The target is a virion structural protein, and the sequence used here may be only one domain of it. The binder is a minibinder of 64 residues, built from three helices joined by short loops. What follows describes likely effects predicted by a structural model, poses and outcomes alike, and none of it has been verified by experiment.

Target sequence: MADTVSTQTITDVAGSKTVMKFTNKSDGTGESLVEKMTSANLNHLSTSTKIARVIYSVNTTDPKGSVEILFEGTTNATALFLSGQGTIDLQTPAIQIANNAGTPTGDILFSTHNFVNGDSYSIILEVR

Starting design: QSPVEIFLKTFRNQRGNIPFLKQQFENAERLLKDPENRKEFFEILKKDPELARLFIKVAREALQ

Predicted starting complex, target first:
Amino acid sequence: MADTVSTQTITDVAGSKTVMKFTNKSDGTGESLVEKMTSANLNHLSTSTKIARVIYSVNTTDPKGSVEILFEGTTNATALFLSGQGTIDLQTPAIQIANNAGTPTGDILFSTHNFVNGDSYSIILEVR
Amino acid sequence: QSPVEIFLKTFRNQRGNIPFLKQQFENAERLLKDPENRKEFFEILKKDPELARLFIKVAREALQ
Repeated sequence: MADTVSTQTITDVAGSKTVMKFTNKSDGTGESLVEKMTSANLNHLSTSTKIARVIYSVNTTDPKGSVEILFEGTTNATALFLSGQGTIDLQTPAIQIANNAGTPTGDILFSTHNFVNGDSYSIILEVR
Repeated sequence: QSPVEIFLKTFRNQRGNIPFLKQQFENAERLLKDPENRKEFFEILKKDPELARLFIKVAREALQ
């Protein structure tokens, strides 16, 4: 069995931004390094794009439950640790989350940690 | 793969981005409510003084 996941592209404009929404309803399987944003399939995702805004709700029974967001490369780089609900909003390019992956592809991965049956997430991710 | 290890990876990877790290302090507060997480957190910082100094710097700036 596998978690029930969804992906929705909200905005994808070259030179501007990509905004996508991701959901998960877990059966306890979880997700491990699952490619969620693929630069080959998107107009504004590259090795130079940065994470600018995240709106998230991570709902887990275990207080250790979390979602890890990573930049993909020869060496993946953890960009974010998300637990609970909130917003990360990085208004200027200088403070946005840069891609520090080794030999980066520009792609973005999710992993869940300590998810059990009935846990869920809803994450809106904006890259600029 | 513990939650504490993942959280501290974001600090190491983004150590020059103090404004972002300040926003991560709510995650630290949630994590450190769990005694097992607190124990692991301090054990890691004992072994990595530069990370400990970064965390203290960010904490002081977040409380200003």

The starting design did not sit anywhere on the target that the model could place with confidence. Its contacts were therefore unknown, and a mutation could be judged only by its predicted effect on binding and by general chemistry. Each round below changed one or more binder residues in the working design, meaning the best version so far.

The opening round combined four mutations: N to Q at position 13 in helix 1, R to H at position 30 in helix 2, D to K at position 34 in the following loop, and E to L at position 36 in helix 3. No reliable contacts were known for the old residues. The predicted effect was negative, so the working design was kept. The new side chains had no trustworthy placement either. Two acids were lost and a lysine gained, a large shift in charge, but nothing shows which mutation mattered.

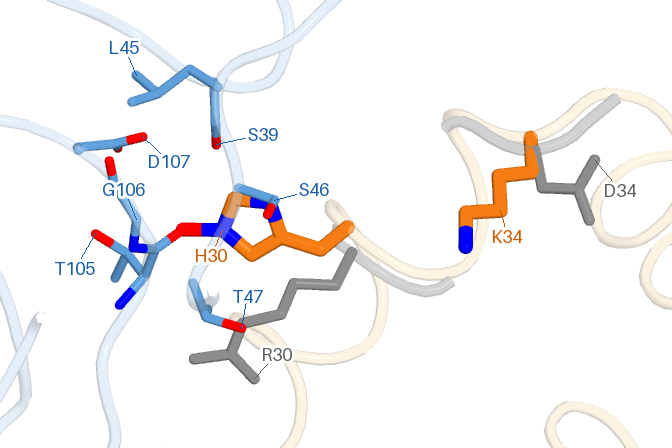
Binder mutations R30H and D34K near target residues L45, T47 and D107, with the old binder laid onto the new pose; old side chains are gray, new ones orange and target residues blue. Throughout, dashed lines are the polar contacts of just the one model drawn; only those that persist from model to model count as bonds in the text.

The next round made a single mutation, Q to M at position 14, in the loop between helices 1 and 2. What Q14 touched was still unknown. The change was predicted to weaken binding and was dropped. M14 had no dependable contacts, so the cause stays open; methionine does give up the polar amide of glutamine.

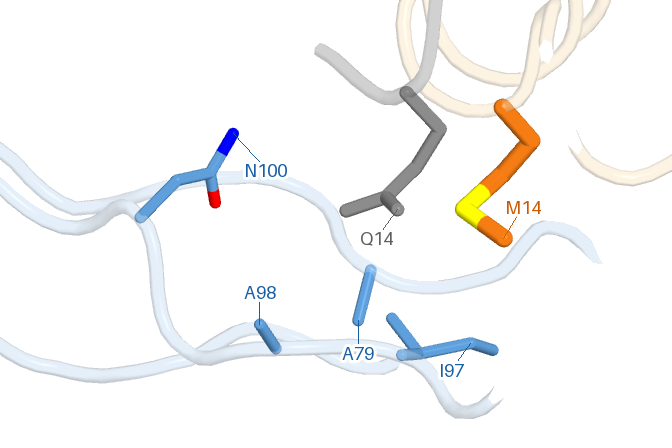
Binder mutation Q14M beside target residues A79, I97, A98 and N100.

Position 36, at the start of helix 3, then went from E to Y, again with no known contacts for the old residue. This variant was expected to be a weaker binder, and E36 stayed. The pose remained uncertain. Tyrosine removes a negative charge, which may have counted against it, though no contact confirms this.

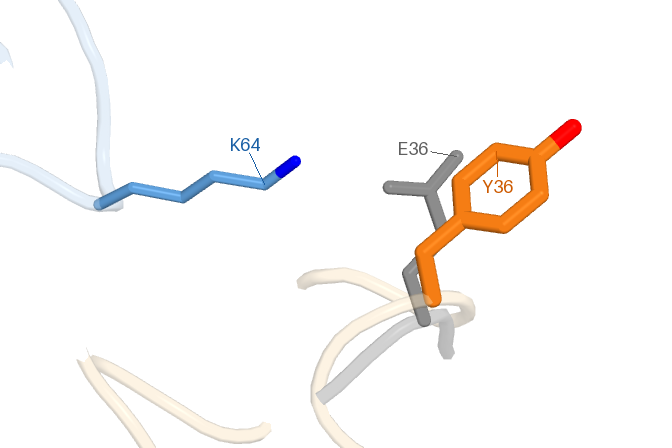
Binder mutation E36Y beside target residue K64.

In helix 2, Q became Y at position 23. The partners of Q23 were likewise unknown. The predicted effect was positive and large, and Y23 was carried forward. The model could now place the complex with confidence: Y23 lay against the target's I88 and L90 and hydrogen-bonded to the backbone of D89 between them. An aromatic ring with a polar hydroxyl plausibly suits a strand that offers both greasy side chains and exposed backbone.

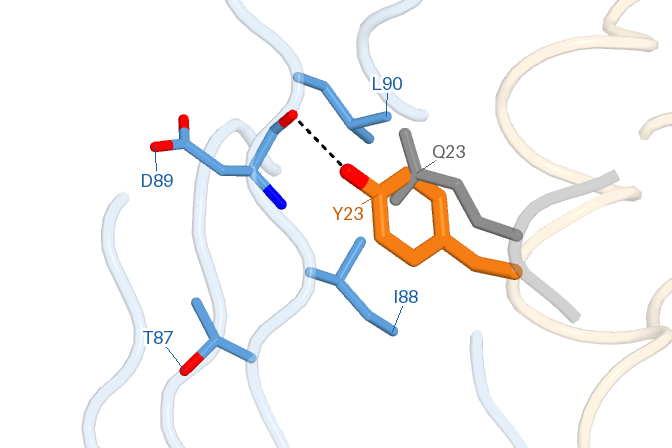
Binder mutation Q23Y beside target residues T87, I88, D89 and L90.

One position along, Q24 hydrogen-bonded to the backbone of the target's F81. The mutation was Q to E, similar in size but negatively charged. It was predicted to weaken binding badly, and Q24 was retained. Yet E24 kept the hydrogen bond and also rested on F81, while the binder's F20 newly reached I88. The contacts do not explain the loss.

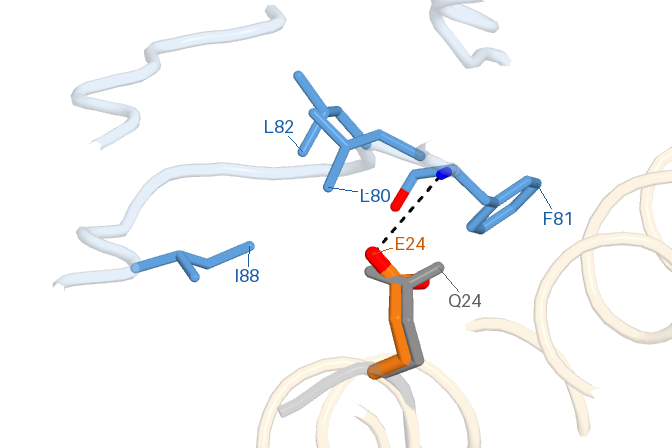
Binder mutation Q24E beside target residues L80, F81, L82 and I88.

Four mutations came next: P to R at position 3, I to V at position 6, N to Y at position 17 and E to D at position 36. P3 had leaned on the target's K64 and F81, and I6 on E68, F81 and H113. In the loop, N17 had hydrogen-bonded to the backbone of I95 and Q96 while touching I95, and E36 had made only slight contact with K64. Together the changes were predicted to impair binding severely, and all were discarded. The confident pose vanished. Losing N17's polar side chain and trimming I6 may both have hurt, but the round cannot separate them.

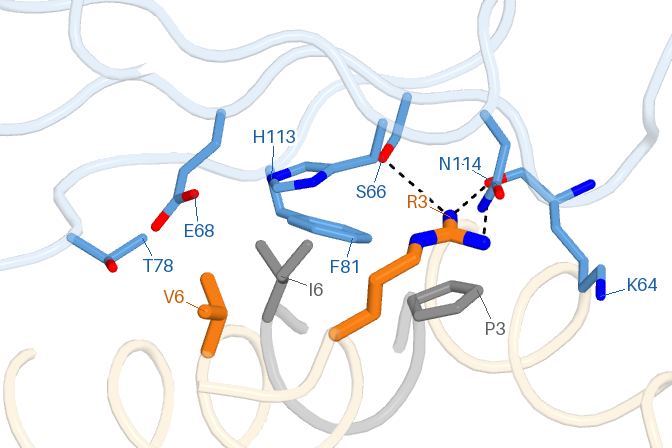
Binder mutations P3R and I6V beside target residues K64, E68, F81 and H113.

Helix 1 was altered at position 10, from T to V. T10 had rested on the target's L80 and F81. The variant was expected to be a stronger binder, and V10 joined the working design. It now lay against A79 and L80. The likely reason is that a fully nonpolar side chain suits this greasy strand better than threonine with its hydroxyl.

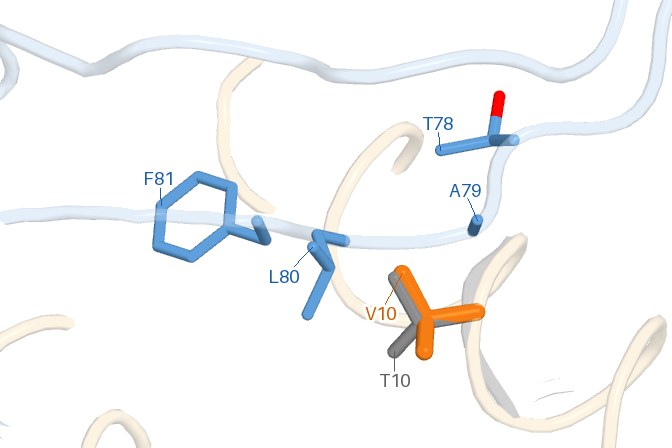
Binder mutation T10V beside target residues T78, A79, L80 and F81.

D34, in the loop after helix 2, formed a salt bridge with the target's K64. The round replaced D with K. Binding was predicted to weaken, so D34 remained. K34 made only marginal contact with K64, although the binder's R30 gained a contact with S83. Swapping an attraction between opposite charges for two like charges is the probable cause.

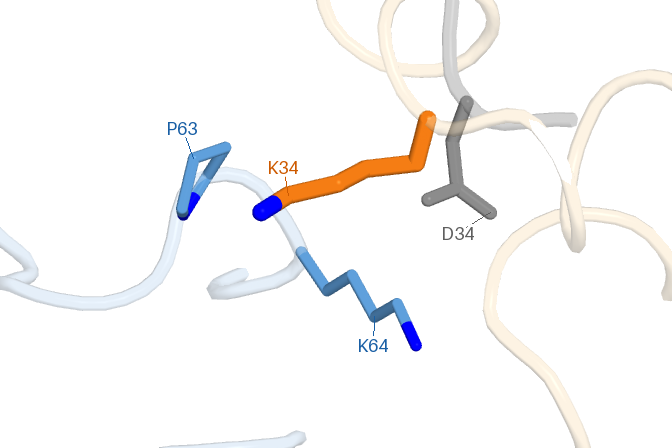
Binder mutation D34K beside target residues P63 and K64.

Position 14 came up again, this time as Q to Y. Q14 had touched the target's I97 and hydrogen-bonded to the backbone of A98. The predicted effect was close to nil, and the working design kept Q14. Y14 preserved both interactions and added contacts with A79, A98 and N100. The larger aromatic side chain evidently fit, but its extra reach brought no predicted gain by itself.

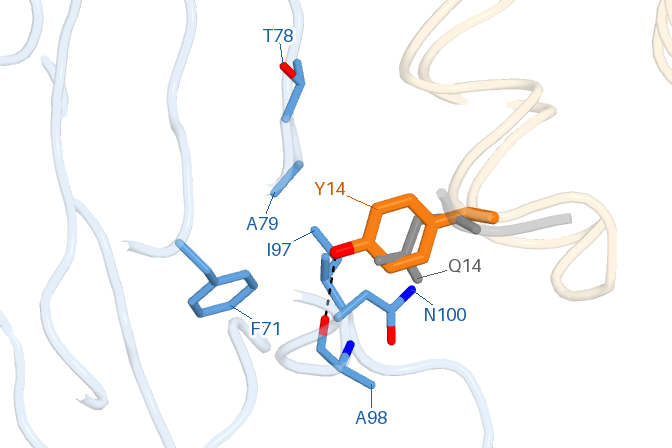
Binder mutation Q14Y beside target residues F71, A79, I97, A98 and N100.

Another group of four followed: Q to M at position 1, I to K at position 6, R to Q at position 30 and L to K at position 31. Q1 had grazed the target's E68, and I6 sat against E68, F81 and H113. R30 had touched P63, hydrogen-bonding to its backbone and to S83, while L31 lightly met F81. The set was predicted to impair binding severely, and none was kept. No reliable pose survived. Placing lysines near F81 probably hurt, but the loss of R30 may have contributed too.

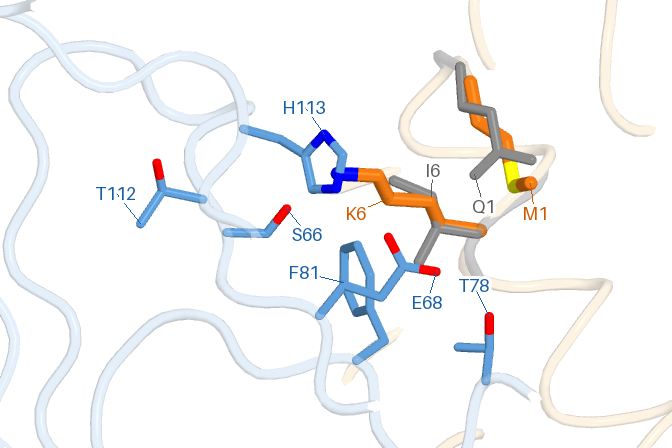
Binder mutations Q1M and I6K beside target residues E68, F81 and H113, with the variant laid onto the earlier design's pose.

In helix 3, N became F at position 37, where N37 had only brushed the target's K64. The change was predicted to leave binding about the same and was not adopted. F37 settled more fully against K64, V10 reached F81, Y23 reached T87 and R30 met S83. Against that, the binder's N27 lost its hydrogen bond and its contact with F81. These gains and losses may have offset one another.

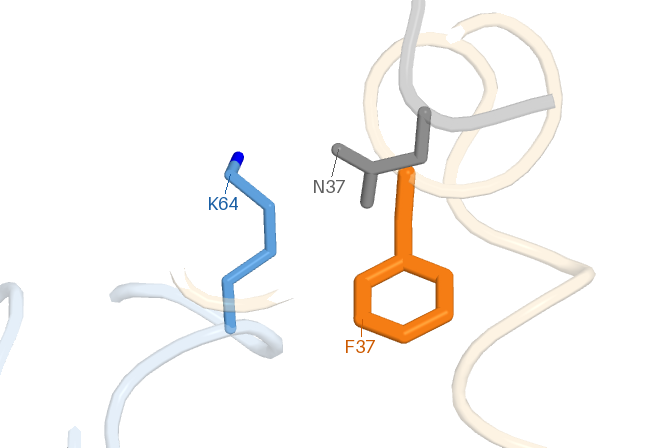
Binder mutation N37F beside target residue K64.

The following round joined N to D at position 13, Q to H at position 14, Y to D at position 23 and N to I at position 27. N13's side chain had hydrogen-bonded to the backbone of the target's T78, and its own backbone to N100. Q14 had held I97 and A98, Y23 had covered I88 and L90 and bonded to D89, and N27 had touched F81 and bonded to its backbone. The predicted effect was strongly negative, and the working design was unchanged. D13 kept only a faint contact with N100, H14 only I97, and D23 only I88, while I27 gained Y56 and L82 beside F81. Several hydrogen bonds were lost at once, a plausible shared cause.

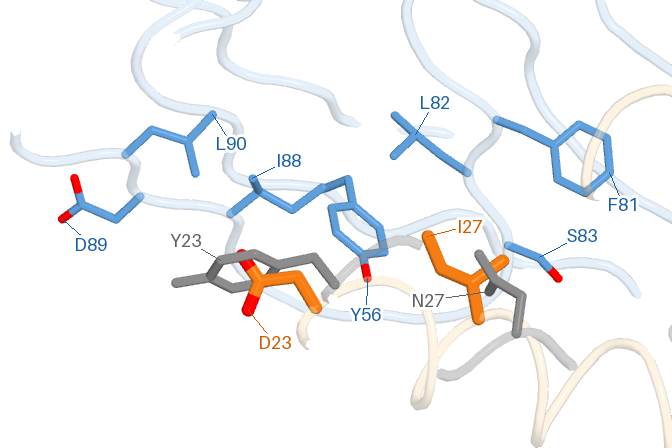
Binder mutations Y23D and N27I beside target residues Y56, F81, I88, D89 and L90.

F20, in helix 2, nestled among the target's L80, I88, L90 and I97. It was changed from F to W. The variant was expected to be a much weaker binder, so F20 stayed. W20 touched the same four residues, and K9 even gained a salt bridge with E68. Elsewhere, however, Q24 lost its hydrogen bond to F81 and D34 its salt bridge with K64. The bulkier ring may have disturbed these neighbors.

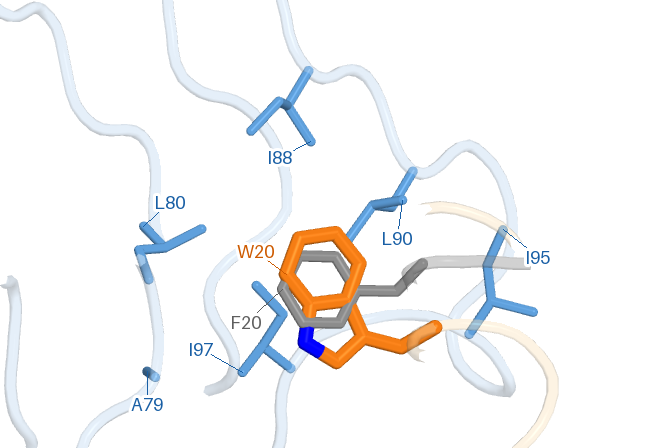
Binder mutation F20W beside target residues L80, I88, L90 and I97.

Next came F to M at position 7, V to E at position 10, F to I at position 20 and D to E at position 34. F7 had pressed on the target's F81, V10 on A79 and L80, F20 on its four nonpolar neighbors, and D34 had paired with K64. The combination was predicted to weaken binding greatly and was rejected. The confident pose was lost. A charged E10 facing A79 and L80 is a reasonable suspect, though not an isolated one.

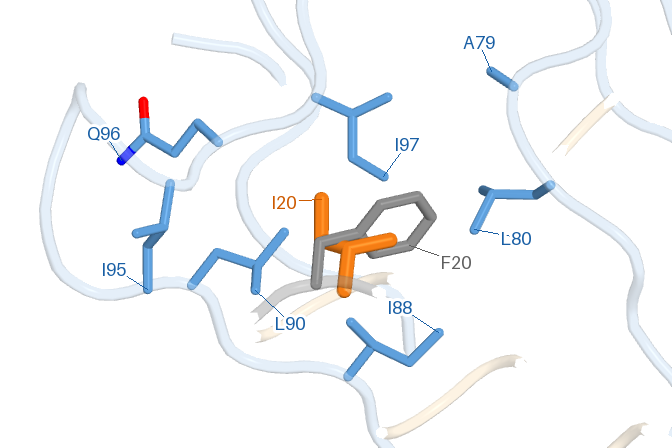
Binder mutation F20I beside target residues L80, I88, L90 and I97, with the variant laid onto the earlier design's pose.

Position 10 was then tested alone, V to K, with V10 still against the target's A79 and L80. Binding was predicted to suffer heavily, and V10 was kept. K10 had no dependable placement. Here the effect belongs to one mutation, and the likely reason is a positive charge set against a nonpolar surface.

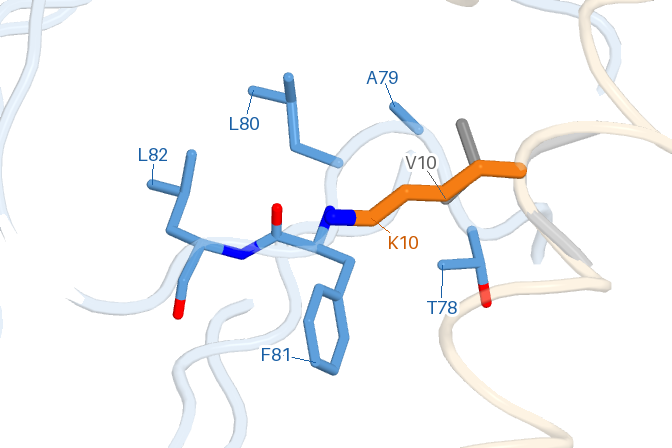
Binder mutation V10K beside target residues T78, A79, L80 and F81, with the variant laid onto the earlier design's pose.

The next four mutations were F to Y at position 7, Q to Y at position 14, F to L at position 20 and N to E at position 27. The old residues were F7 on the target's F81, Q14 on I97 and A98, F20 among L80, I88, L90 and I97, and N27 on F81. Together they were predicted to strengthen binding, and all four entered the working design. Y7 still met F81, and Y14 held its bond to A98 while touching A79, I97 and N100. L20 kept only I97. E27 hydrogen-bonded to Y56 and to both the side chain and backbone of S83. Those new polar contacts may have helped, but the credit cannot be divided; Q14Y alone had been neutral.

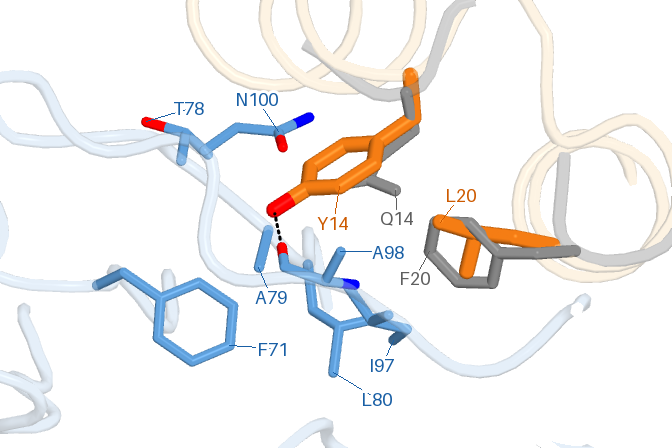
Binder mutations Q14Y and F20L beside target residues A79, L80, I97, A98 and N100.

At the start of helix 2, P19 rested on the target's I95, and the mutation was P to E. Predicted binding barely moved, and P19 was retained. E19 still touched I95, though the binder's E36 lost a salt bridge with K64. This edge position seems to tolerate a charged side chain.

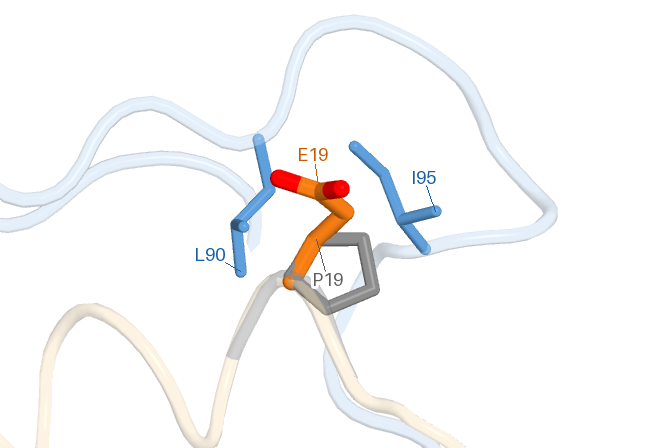
Binder mutation P19E beside target residues L90 and I95.

Four more mutations were then combined: Y to F at position 14, N to Q at position 17, Q to F at position 24 and R to Y at position 30. Y14 had bonded to the backbone of A98, N17 to that of I95 and Q24 to that of F81, while R30 had bonded to S83 through both its side chain and backbone. The predicted effect was strongly negative, and all four were refused. The confident pose disappeared. Each mutation removed or altered a polar group that had been hydrogen-bonding, which probably mattered collectively.

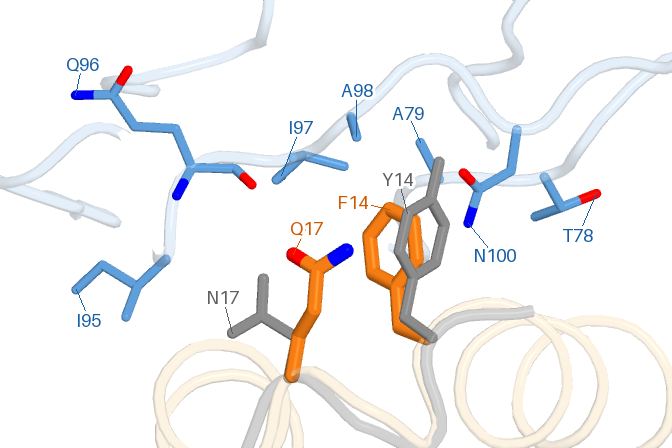
Binder mutations Y14F and N17Q beside target residues A79, I95, I97, A98 and N100, with the variant laid onto the earlier design's pose.

The overall best was therefore the design carrying Q23Y, T10V, F7Y, Q14Y, F20L and N27E, predicted to be a far stronger binder than the start.

Final design: QSPVEIYLKVFRNYRGNIPLLKYQFEEAERLLKDPENRKEFFEILKKDPELARLFIKVAREALQ

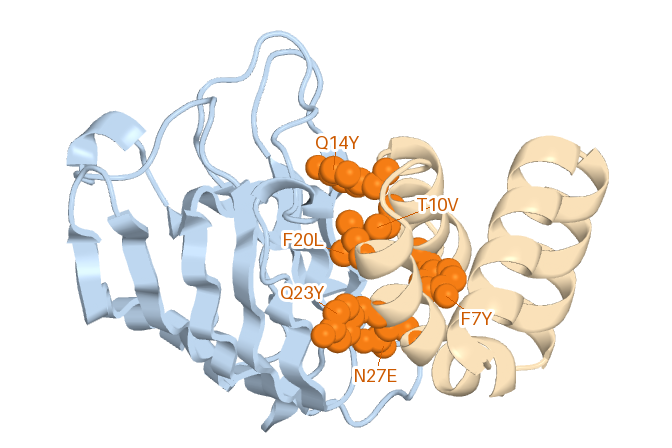
The whole final complex, with the target in pale blue, the binder in pale orange and the side chains that differ from the start as orange spheres.

This target presents nonpolar strands with reachable backbone, and the predictions favor a binder that answers both. The clearest lessons come from mutations tested alone. Position 23 favors tyrosine, which covers I88 and L90 and bonds to D89. Position 10 favors a small nonpolar residue such as valine against A79 and L80; lysine there was heavily penalized. Position 24 favors neutral glutamine over glutamate, for reasons the contacts do not show. Position 34 favors aspartate facing K64, and lysine there is best avoided. Tryptophan at position 20 is also disfavored, whereas leucine was accepted as part of an improved group.

Other lessons are less certain because mutations came together. The predictions are consistent with keeping isoleucine at position 6 beside F81, asparagine at positions 13 and 17 for hydrogen bonds, and arginine at position 30 near S83. Tyrosine at position 14 and glutamate at position 27 belong to the best design, but neither has been shown to improve it alone. Positions 19 and 37 look tolerant. Above all, the predictions advise against putting charge on the A79 and L80 surface, or giving up several hydrogen bonds to the target at once.